Designing a minibinder against a PIN family toxin component

The target was a putative toxin-antitoxin system toxin component, PIN family, from a Planctomycetota bacterium.

Target sequence: MNDVRCVVDTNVIIGALLFAESVPGRAFKRALGEGEIIASIEFVEELQRVLNRQKFDRYITLEEREDFLETFVQRVILVAVAESLDVCRDPKDNMVLELAVAGNADTILTGDEDLLALHPFRGIAIARPIDFVGDFQS

Starting binder sequence: PLKHDPRYLLRMMKLSSEAGTKDFVKRDRAWLQANPDATQAEYNAFVDRLWAELRRKYGPENQ

In silico complex, binder last:
Amino acid sequence: MNDVRCVVDTNVIIGALLFAESVPGRAFKRALGEGEIIASIEFVEELQRVLNRQKFDRYITLEEREDFLETFVQRVILVAVAESLDVCRDPKDNMVLELAVAGNADTILTGDEDLLALHPFRGIAIARPIDFVGDFQS
Amino acid sequence: PLKHDPRYLLRMMKLSSEAGTKDFVKRDRAWLQANPDATQAEYNAFVDRLWAELRRKYGPENQ
Repeated sequence: MNDVRCVVDTNVIIGALLFAESVPGRAFKRALGEGEIIASIEFVEELQRVLNRQKFDRYITLEEREDFLETFVQRVILVAVAESLDVCRDPKDNMVLELAVAGNADTILTGDEDLLALHPFRGIAIARPIDFVGDFQS
Repeated sequence: PLKHDPRYLLRMMKLSSEAGTKDFVKRDRAWLQANPDATQAEYNAFVDRLWAELRRKYGPENQ
């Protein structure tokens, strides 16, 4: 099976959860259905932290957030991360790069310009969700 | 790449122990750096021992 191994940045996952029919939502569904999503324990901890912010209370219940995280953890491949990277100023971006390297990712899906500017990183594509879902006409 | 069993992470999320997860990540990375040639079986054994220790340290009865 020639599955694409993806790291999906936390903001893309949040967008997918809140707006399932959006571009992030379609990209997330494609990565799950036609590929593999990888994560690290540190990545899941960060996703949990972001999802628990009070600003999301008006959009999703606590139970919906917990159910999403449990399903996510069960569906993704959890990889061990040994190498530390200090490429970006933001530790969250370094965590994403560390995960992608450790899991031999094919693609990182993100809207973060600091990450996108690094494309390709050690042979790993860094792409916007819109380019992943095939709506690209350029 | 070496992999984690999701059952342990789901247990840690249930305990709501951010300190336990940070402790796990720190010790996990240190072990992996010290054991670059570890097999999945060796890693699984390490993870089992670490989780047993952390569950005792950060479980509800020790909060």

All structures were predicted, and each mutation's effect was computed by comparing modelled interfaces rather than measured.

Step 1. The starting binder was given K22L and Y43I together, and the variant underperformed it in silico by a wide margin. Binder K22, in helix 2, had only grazed the target's E45, while Y43, in helix 3, had rested against the target's A80. The variant could not be placed reliably on the target, so its contacts were unknown. Losing a positive charge near a glutamate or losing an aromatic ring could each have mattered, and neither mutation could be blamed alone.

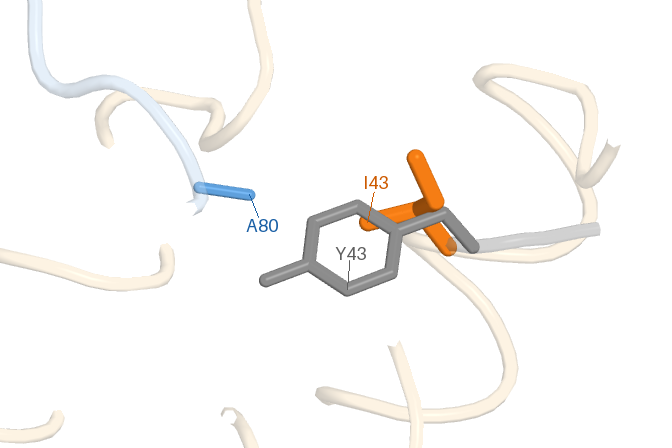
Y43I near the target's A80, with the variant laid onto the earlier design's pose and the old side chain in gray, the new one in orange and target residues in blue. Only one of the repeated predictions is pictured each time, with dashes for its possible hydrogen bonds; the discussion ignores those that don't recur across predictions.

Step 2. H4R, in the binder's N-terminal loop, was expected to hurt greatly. Histidine had lain against the target's I41, L78 and A80, with a backbone-to-backbone hydrogen bond to L78. Arginine kept all of this, and binder R29 gained a hydrogen bond to the backbone of target V81, so the contacts did not explain the loss. A long, charged side chain may have suited this nonpolar patch less well than a compact ring.

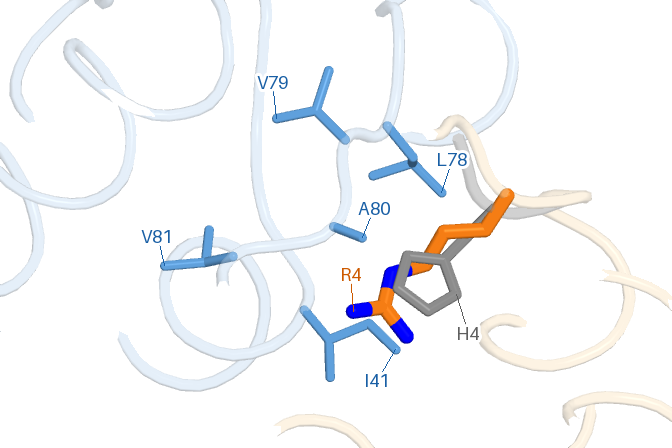
H4R with the target's I41, L78, V79, A80 and V81.

Step 3. With L32F in helix 2, the binder fell far below the starting design in silico. Leucine had fitted against A80 and A82 in a target loop, whereas the phenylalanine variant had no dependable modelled position. Both side chains are hydrophobic, which suggested a problem of size or shape beside these small alanines.

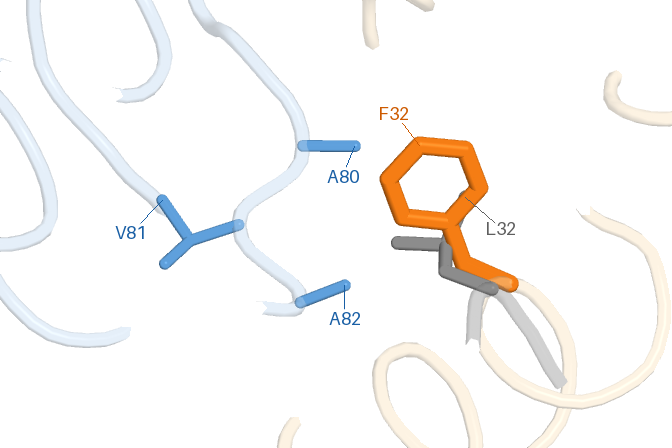
L32F with the target's A80, V81 and A82.

Step 4. E18K, a charge reversal in helix 2, underperformed in silico. Binder E18 had sat close to the target's E45, a pairing of like charges that would ordinarily be unfavorable. Lysine removed that pairing but formed neither a salt bridge nor any other lasting contact with the target. The contacts left the decline unexplained, and the starting design stayed in place.

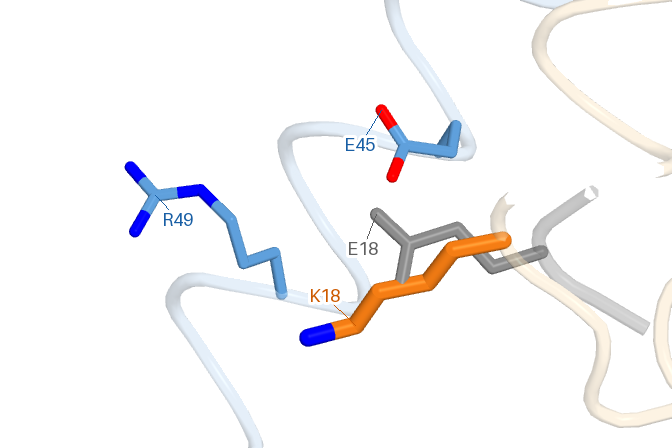
E18K with the target's E45 and R49.

Step 5. L10F, in helix 1, was expected to make little difference and was not kept. Leucine had touched the target's E70, V73 and Q74, and phenylalanine shifted to L69, E70 and V73. Binder K14 gained a salt bridge to target E66, and binder M13 moved from target L69 to E45. Meanwhile, binder H4 lost the target's A80 and binder L9 lost its V44, so gains and losses may have cancelled.

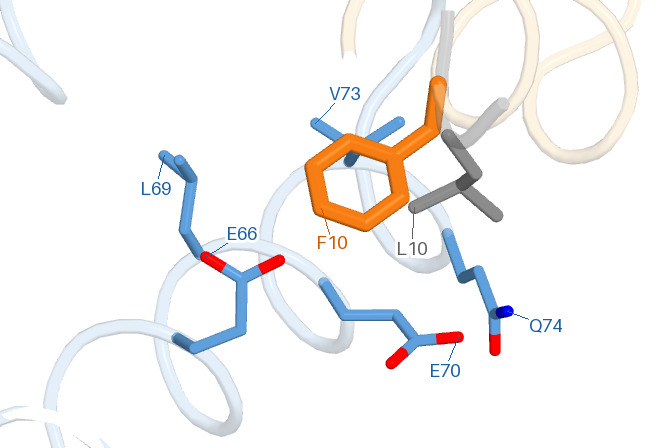
L10F with the target's E66, L69, E70, V73 and Q74.

Step 6. The helix 2 pair R29F and L32D underperformed severely in silico. Binder R29 had formed salt bridges with the target's E42 and E98, leaned on A82 and hydrogen-bonded to S84, while binder L32 had covered target A80 and A82. No trustworthy arrangement was predicted for the variant. Phenylalanine could not replace the salt bridges, and aspartate put a charge where a nonpolar contact had been. Either could have been damaging, but the step did not separate them.

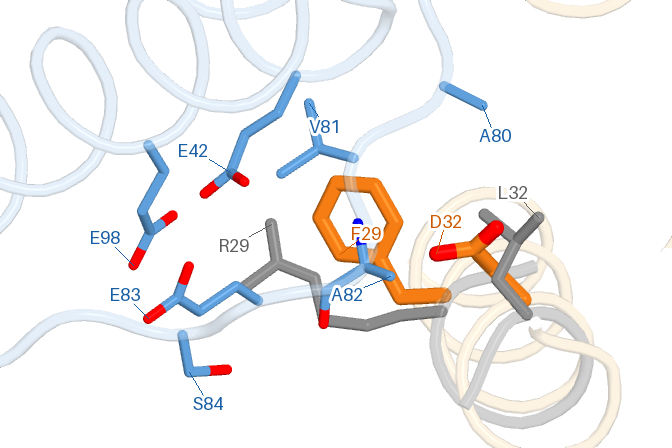
R29F and L32D, with the variant laid onto the earlier design's pose, beside the target's E42, A80 to S84, and E98.

Step 7. K14L and S17G together outperformed the starting design in silico, and both were carried forward. Neither position 14, in helix 1, nor position 17, in the following loop, held a steady contact with the target before or after. Elsewhere, binder P6 gained the target's Q74 and binder M13 gained I41 and E45, while binder H4 lost target A80 and binder L9 lost V44 and V73. Leucine favors helices and glycine permits tight turns, so the pair may have adjusted how the helices sat, though neither could be credited alone.

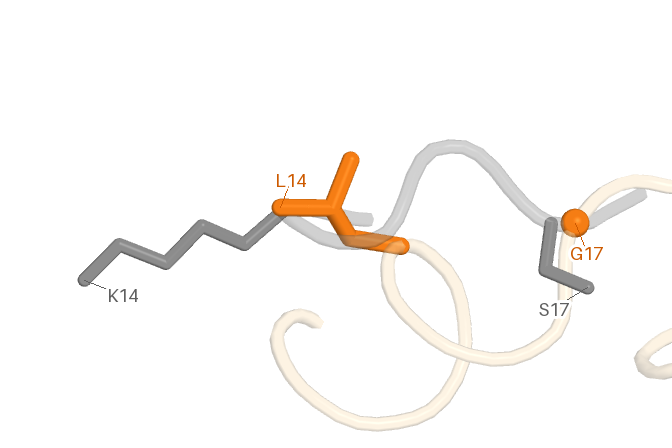
K14L and S17G, with no target residue close enough to be drawn.

Step 8. R7H, in the N-terminal loop, performed on a par with the best design so far in silico and was set aside. Arginine had lain against the target's Q74, which histidine only brushed, and binder M13 lost its contact with target I41. Close contact between position 7 and Q74 therefore seemed to contribute little.

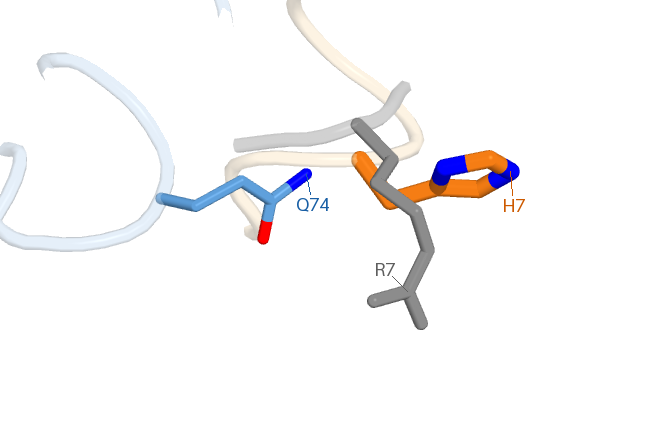
R7H with the target's Q74.

Step 9. Combining R7L with E18D was expected to hurt. Leucine kept the contact that binder R7 had made with the target's Q74, and aspartate, like the glutamate before it, left a negative charge near target E45. Binder P6 lost its contact with Q74, but little else changed. Both variants with a replacement at position 18 had now underperformed, although here R7L could equally have been responsible.

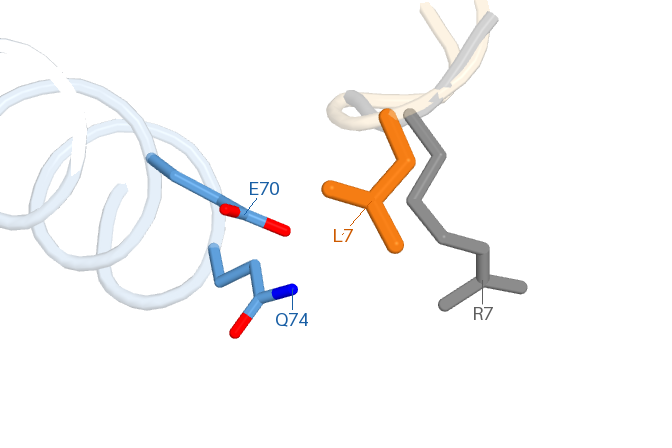
R7L with the target's E70 and Q74.

Step 10. P6R, also in the N-terminal loop, underperformed the best design so far in silico. Proline had sat against the target's V73 and Q74. Arginine retained these and reached L78 as well, while binder M13 lost target I41. Proline restricts the backbone, and one possible reading was that this stiffness mattered more than a longer reach.

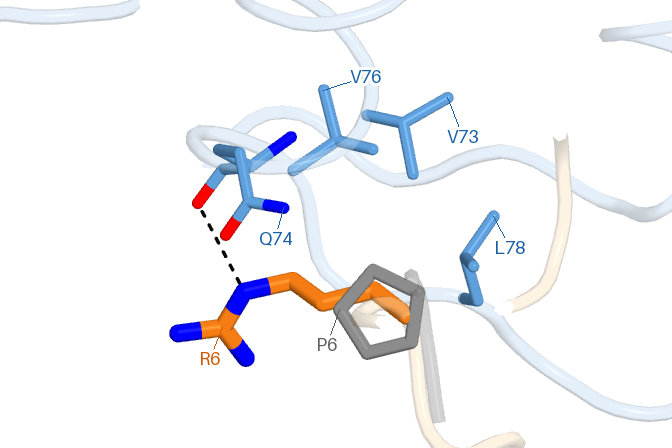
P6R with the target's V73, Q74, V76 and L78.

Step 11. Near the binder's N-terminus, L2H was expected to hurt. Position 2 made a backbone-to-backbone hydrogen bond with the target's A80 whichever side chain it carried. However, binder L32 lost its own contact with A80. Leucine may have helped organize the nonpolar groups around that alanine in a way the more polar histidine did not.

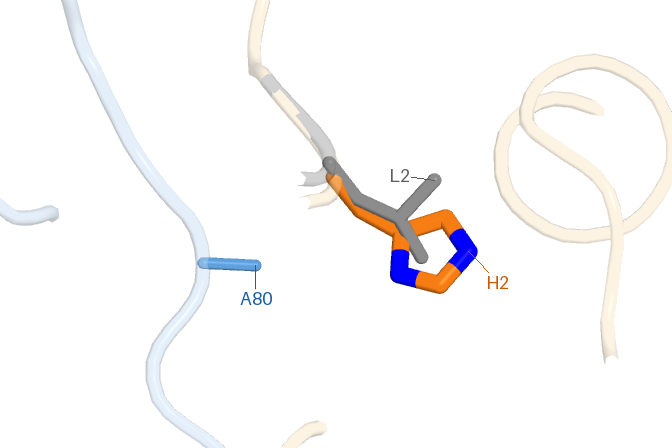
L2H with the target's A80.

Step 12. Y43F, in helix 3, outperformed the best design so far in silico and was kept. The ring stayed against the target's A80, having lost only its hydroxyl. Binder H4 regained target A80, binder L9 regained target V44, and binder P6 gained a backbone hydrogen bond to target Q74, although binder M13 lost target I41. A wholly nonpolar ring may have settled better beside the alanine. This also fitted step 1, where the ring was removed altogether, though K22L clouded that comparison.

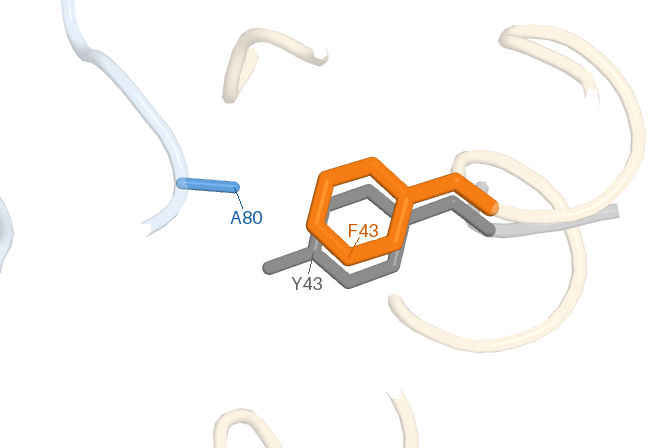
Y43F with the target's A80.

Step 13. Placing L10W in helix 1 gave a variant that underperformed in silico. Tryptophan met the target's L69, E70 and V73, as leucine did in the best design so far. Binder V25 gained target I41, but binder L9 lost target V44 and V73, and the backbone hydrogen bond from binder P6 to target Q74 disappeared. Since phenylalanine had been tolerated in step 5, the still larger indole may have been enough to displace its neighbors.

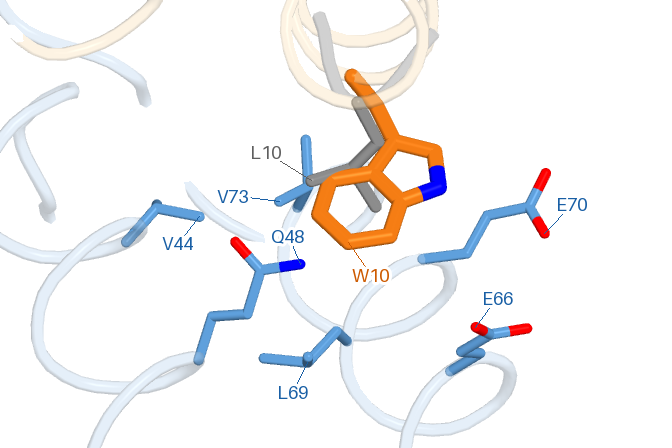
L10W with the target's V44, Q48, E66, L69, E70 and V73.

Step 14. M12E, in helix 1, was expected to help and joined K14L, S17G and Y43F in the best design so far. Neither methionine nor glutamate held a persistent contact with the target, and no contact changed elsewhere. The interface thus offered no explanation. Glutamate might have supported the binder's own fold, but that was conjecture.

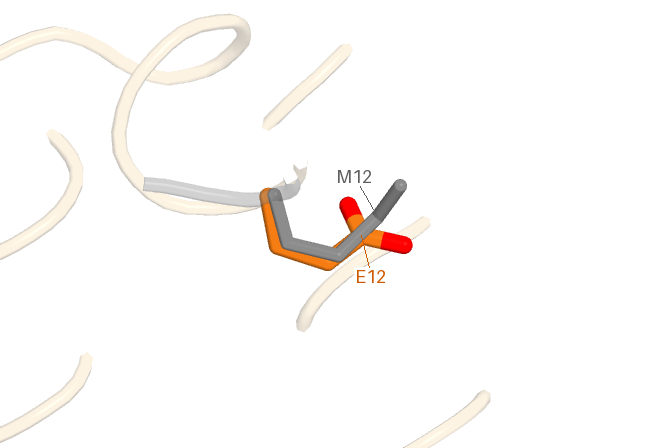
M12E, with no target residue near enough to be drawn.

Step 15. A large drop in silico followed F24N in helix 2. Phenylalanine had pressed against the target's I41, and with asparagine the binder had no reliable predicted placement. A small polar amide was probably a poor substitute for a broad hydrophobic ring, whether in covering the isoleucine or in holding the binder's helices together.

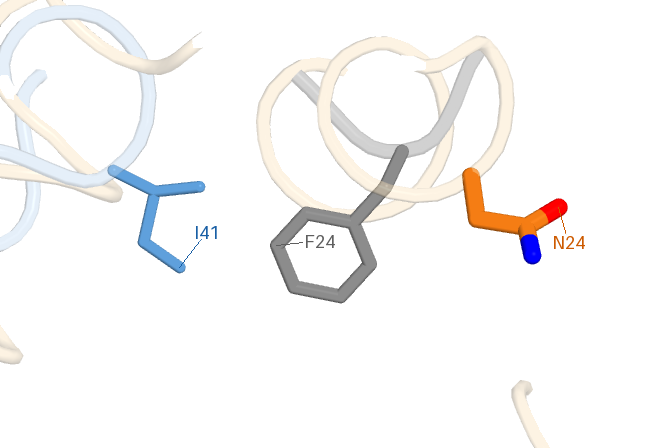
F24N near the target's I41, with the variant laid onto the earlier design's pose.

Step 16. D5E, in the N-terminal loop, was expected neither to help nor to hurt appreciably, and was not adopted. Aspartate and glutamate both merely skimmed the target's L78. Lengthening the side chain while keeping its charge apparently mattered little at this marginal position.

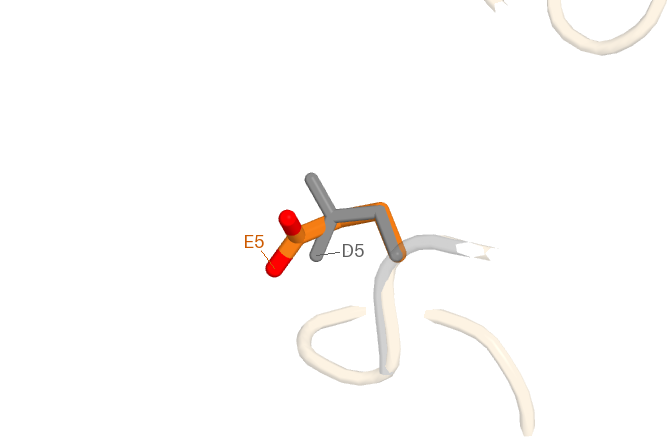
D5E, with no target residue within drawing range.

Step 17. P6L underperformed the best design so far by a large margin in silico. Proline had contacted the target's V73 and L78 and made a backbone hydrogen bond to Q74. Leucine lost that bond while extending to target V44 and F72. Binder L9 lost target V44 and V73, and binder L10 lost target L69. New contacts from binder R7, V25 and R29, including a salt bridge from R7 to target E70, did not compensate. As in step 10, a longer side chain reached further yet fared worse, suggesting that proline's compact, rigid ring helped seat the loop and helix 1.

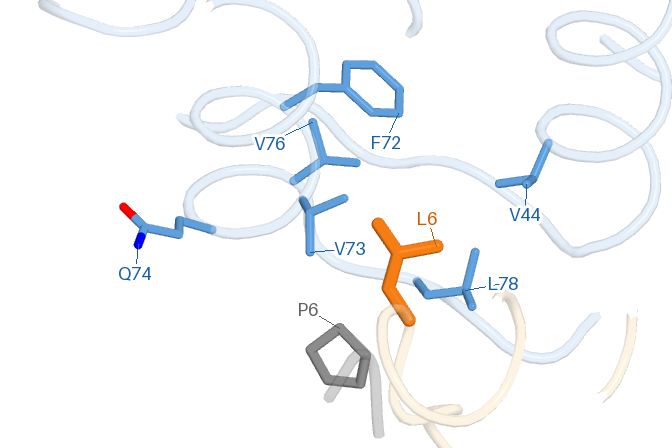
P6L with the target's V44, F72, V73, Q74, V76 and L78.

Step 18. L9F, in helix 1, was expected to hurt substantially. Leucine had nestled among the target's I41, V44, V73 and L78, and phenylalanine touched the same residues. The contacts alone did not account for the result, but this hydrophobic site may have accommodated a branched side chain better than a larger, flat ring.

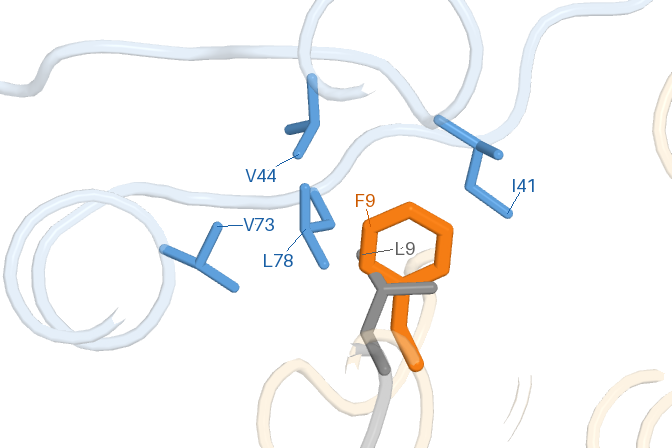
L9F with the target's I41, V44, V73 and L78.

The best design overall was the one reached in step 14, carrying M12E, K14L, S17G and Y43F. It far outperformed the starting design in silico, and its interface was predicted with confidence.

Final binder sequence: PLKHDPRYLLREMLLSGEAGTKDFVKRDRAWLQANPDATQAEFNAFVDRLWAELRRKYGPENQ

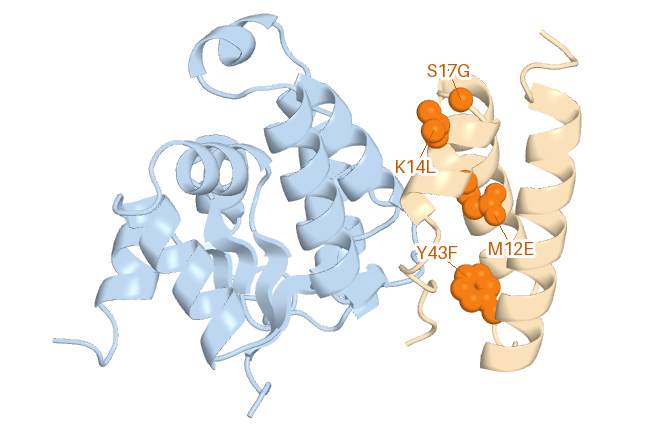
The whole final complex, with the target in pale blue, the binder in pale orange and the side chains that differ from the start as orange spheres.

Against this target, the predictions favored closely fitting side chains over the hydrophobic surface formed by its I41, V44, V73 and L78. On the binder, that meant a compact histidine at position 4, proline at 6, leucine at 9 and a hydrophobic ring at 24. Position 10, beside the target's L69, E70 and V73, accepted leucine or phenylalanine. Around the target's A80 and A82, the preferred binder residues were leucine at 2 and 32 and phenylalanine at 43. Backbone hydrogen bonds from binder positions 2, 4 and 6 to the target's A80, L78 and Q74 tied down the N-terminal loop.

The favored design also met the target's acidic residues with positive charges, pairing binder R29 with E42 and E98 and binder K22 with E45, although K22 lay near the like-charged target R49. Neither binder residue was mutated alone, so their importance was inferred mainly from contacts. Binder Q33 added a hydrogen bond to the backbone of target A82. Away from the target, the predictions favored glutamate at 12 and the combination of leucine at 14 with glycine at 17.

The predictions argued against arginine at binder position 4, replacing P6, adding aromatic bulk at 9 or 32, tryptophan at 10, more polar side chains at 2 or 24, and lysine at 18 despite the target's nearby E45. Above all, they favored keeping the shapes that already fitted this surface over enlarging side chains to reach more of it.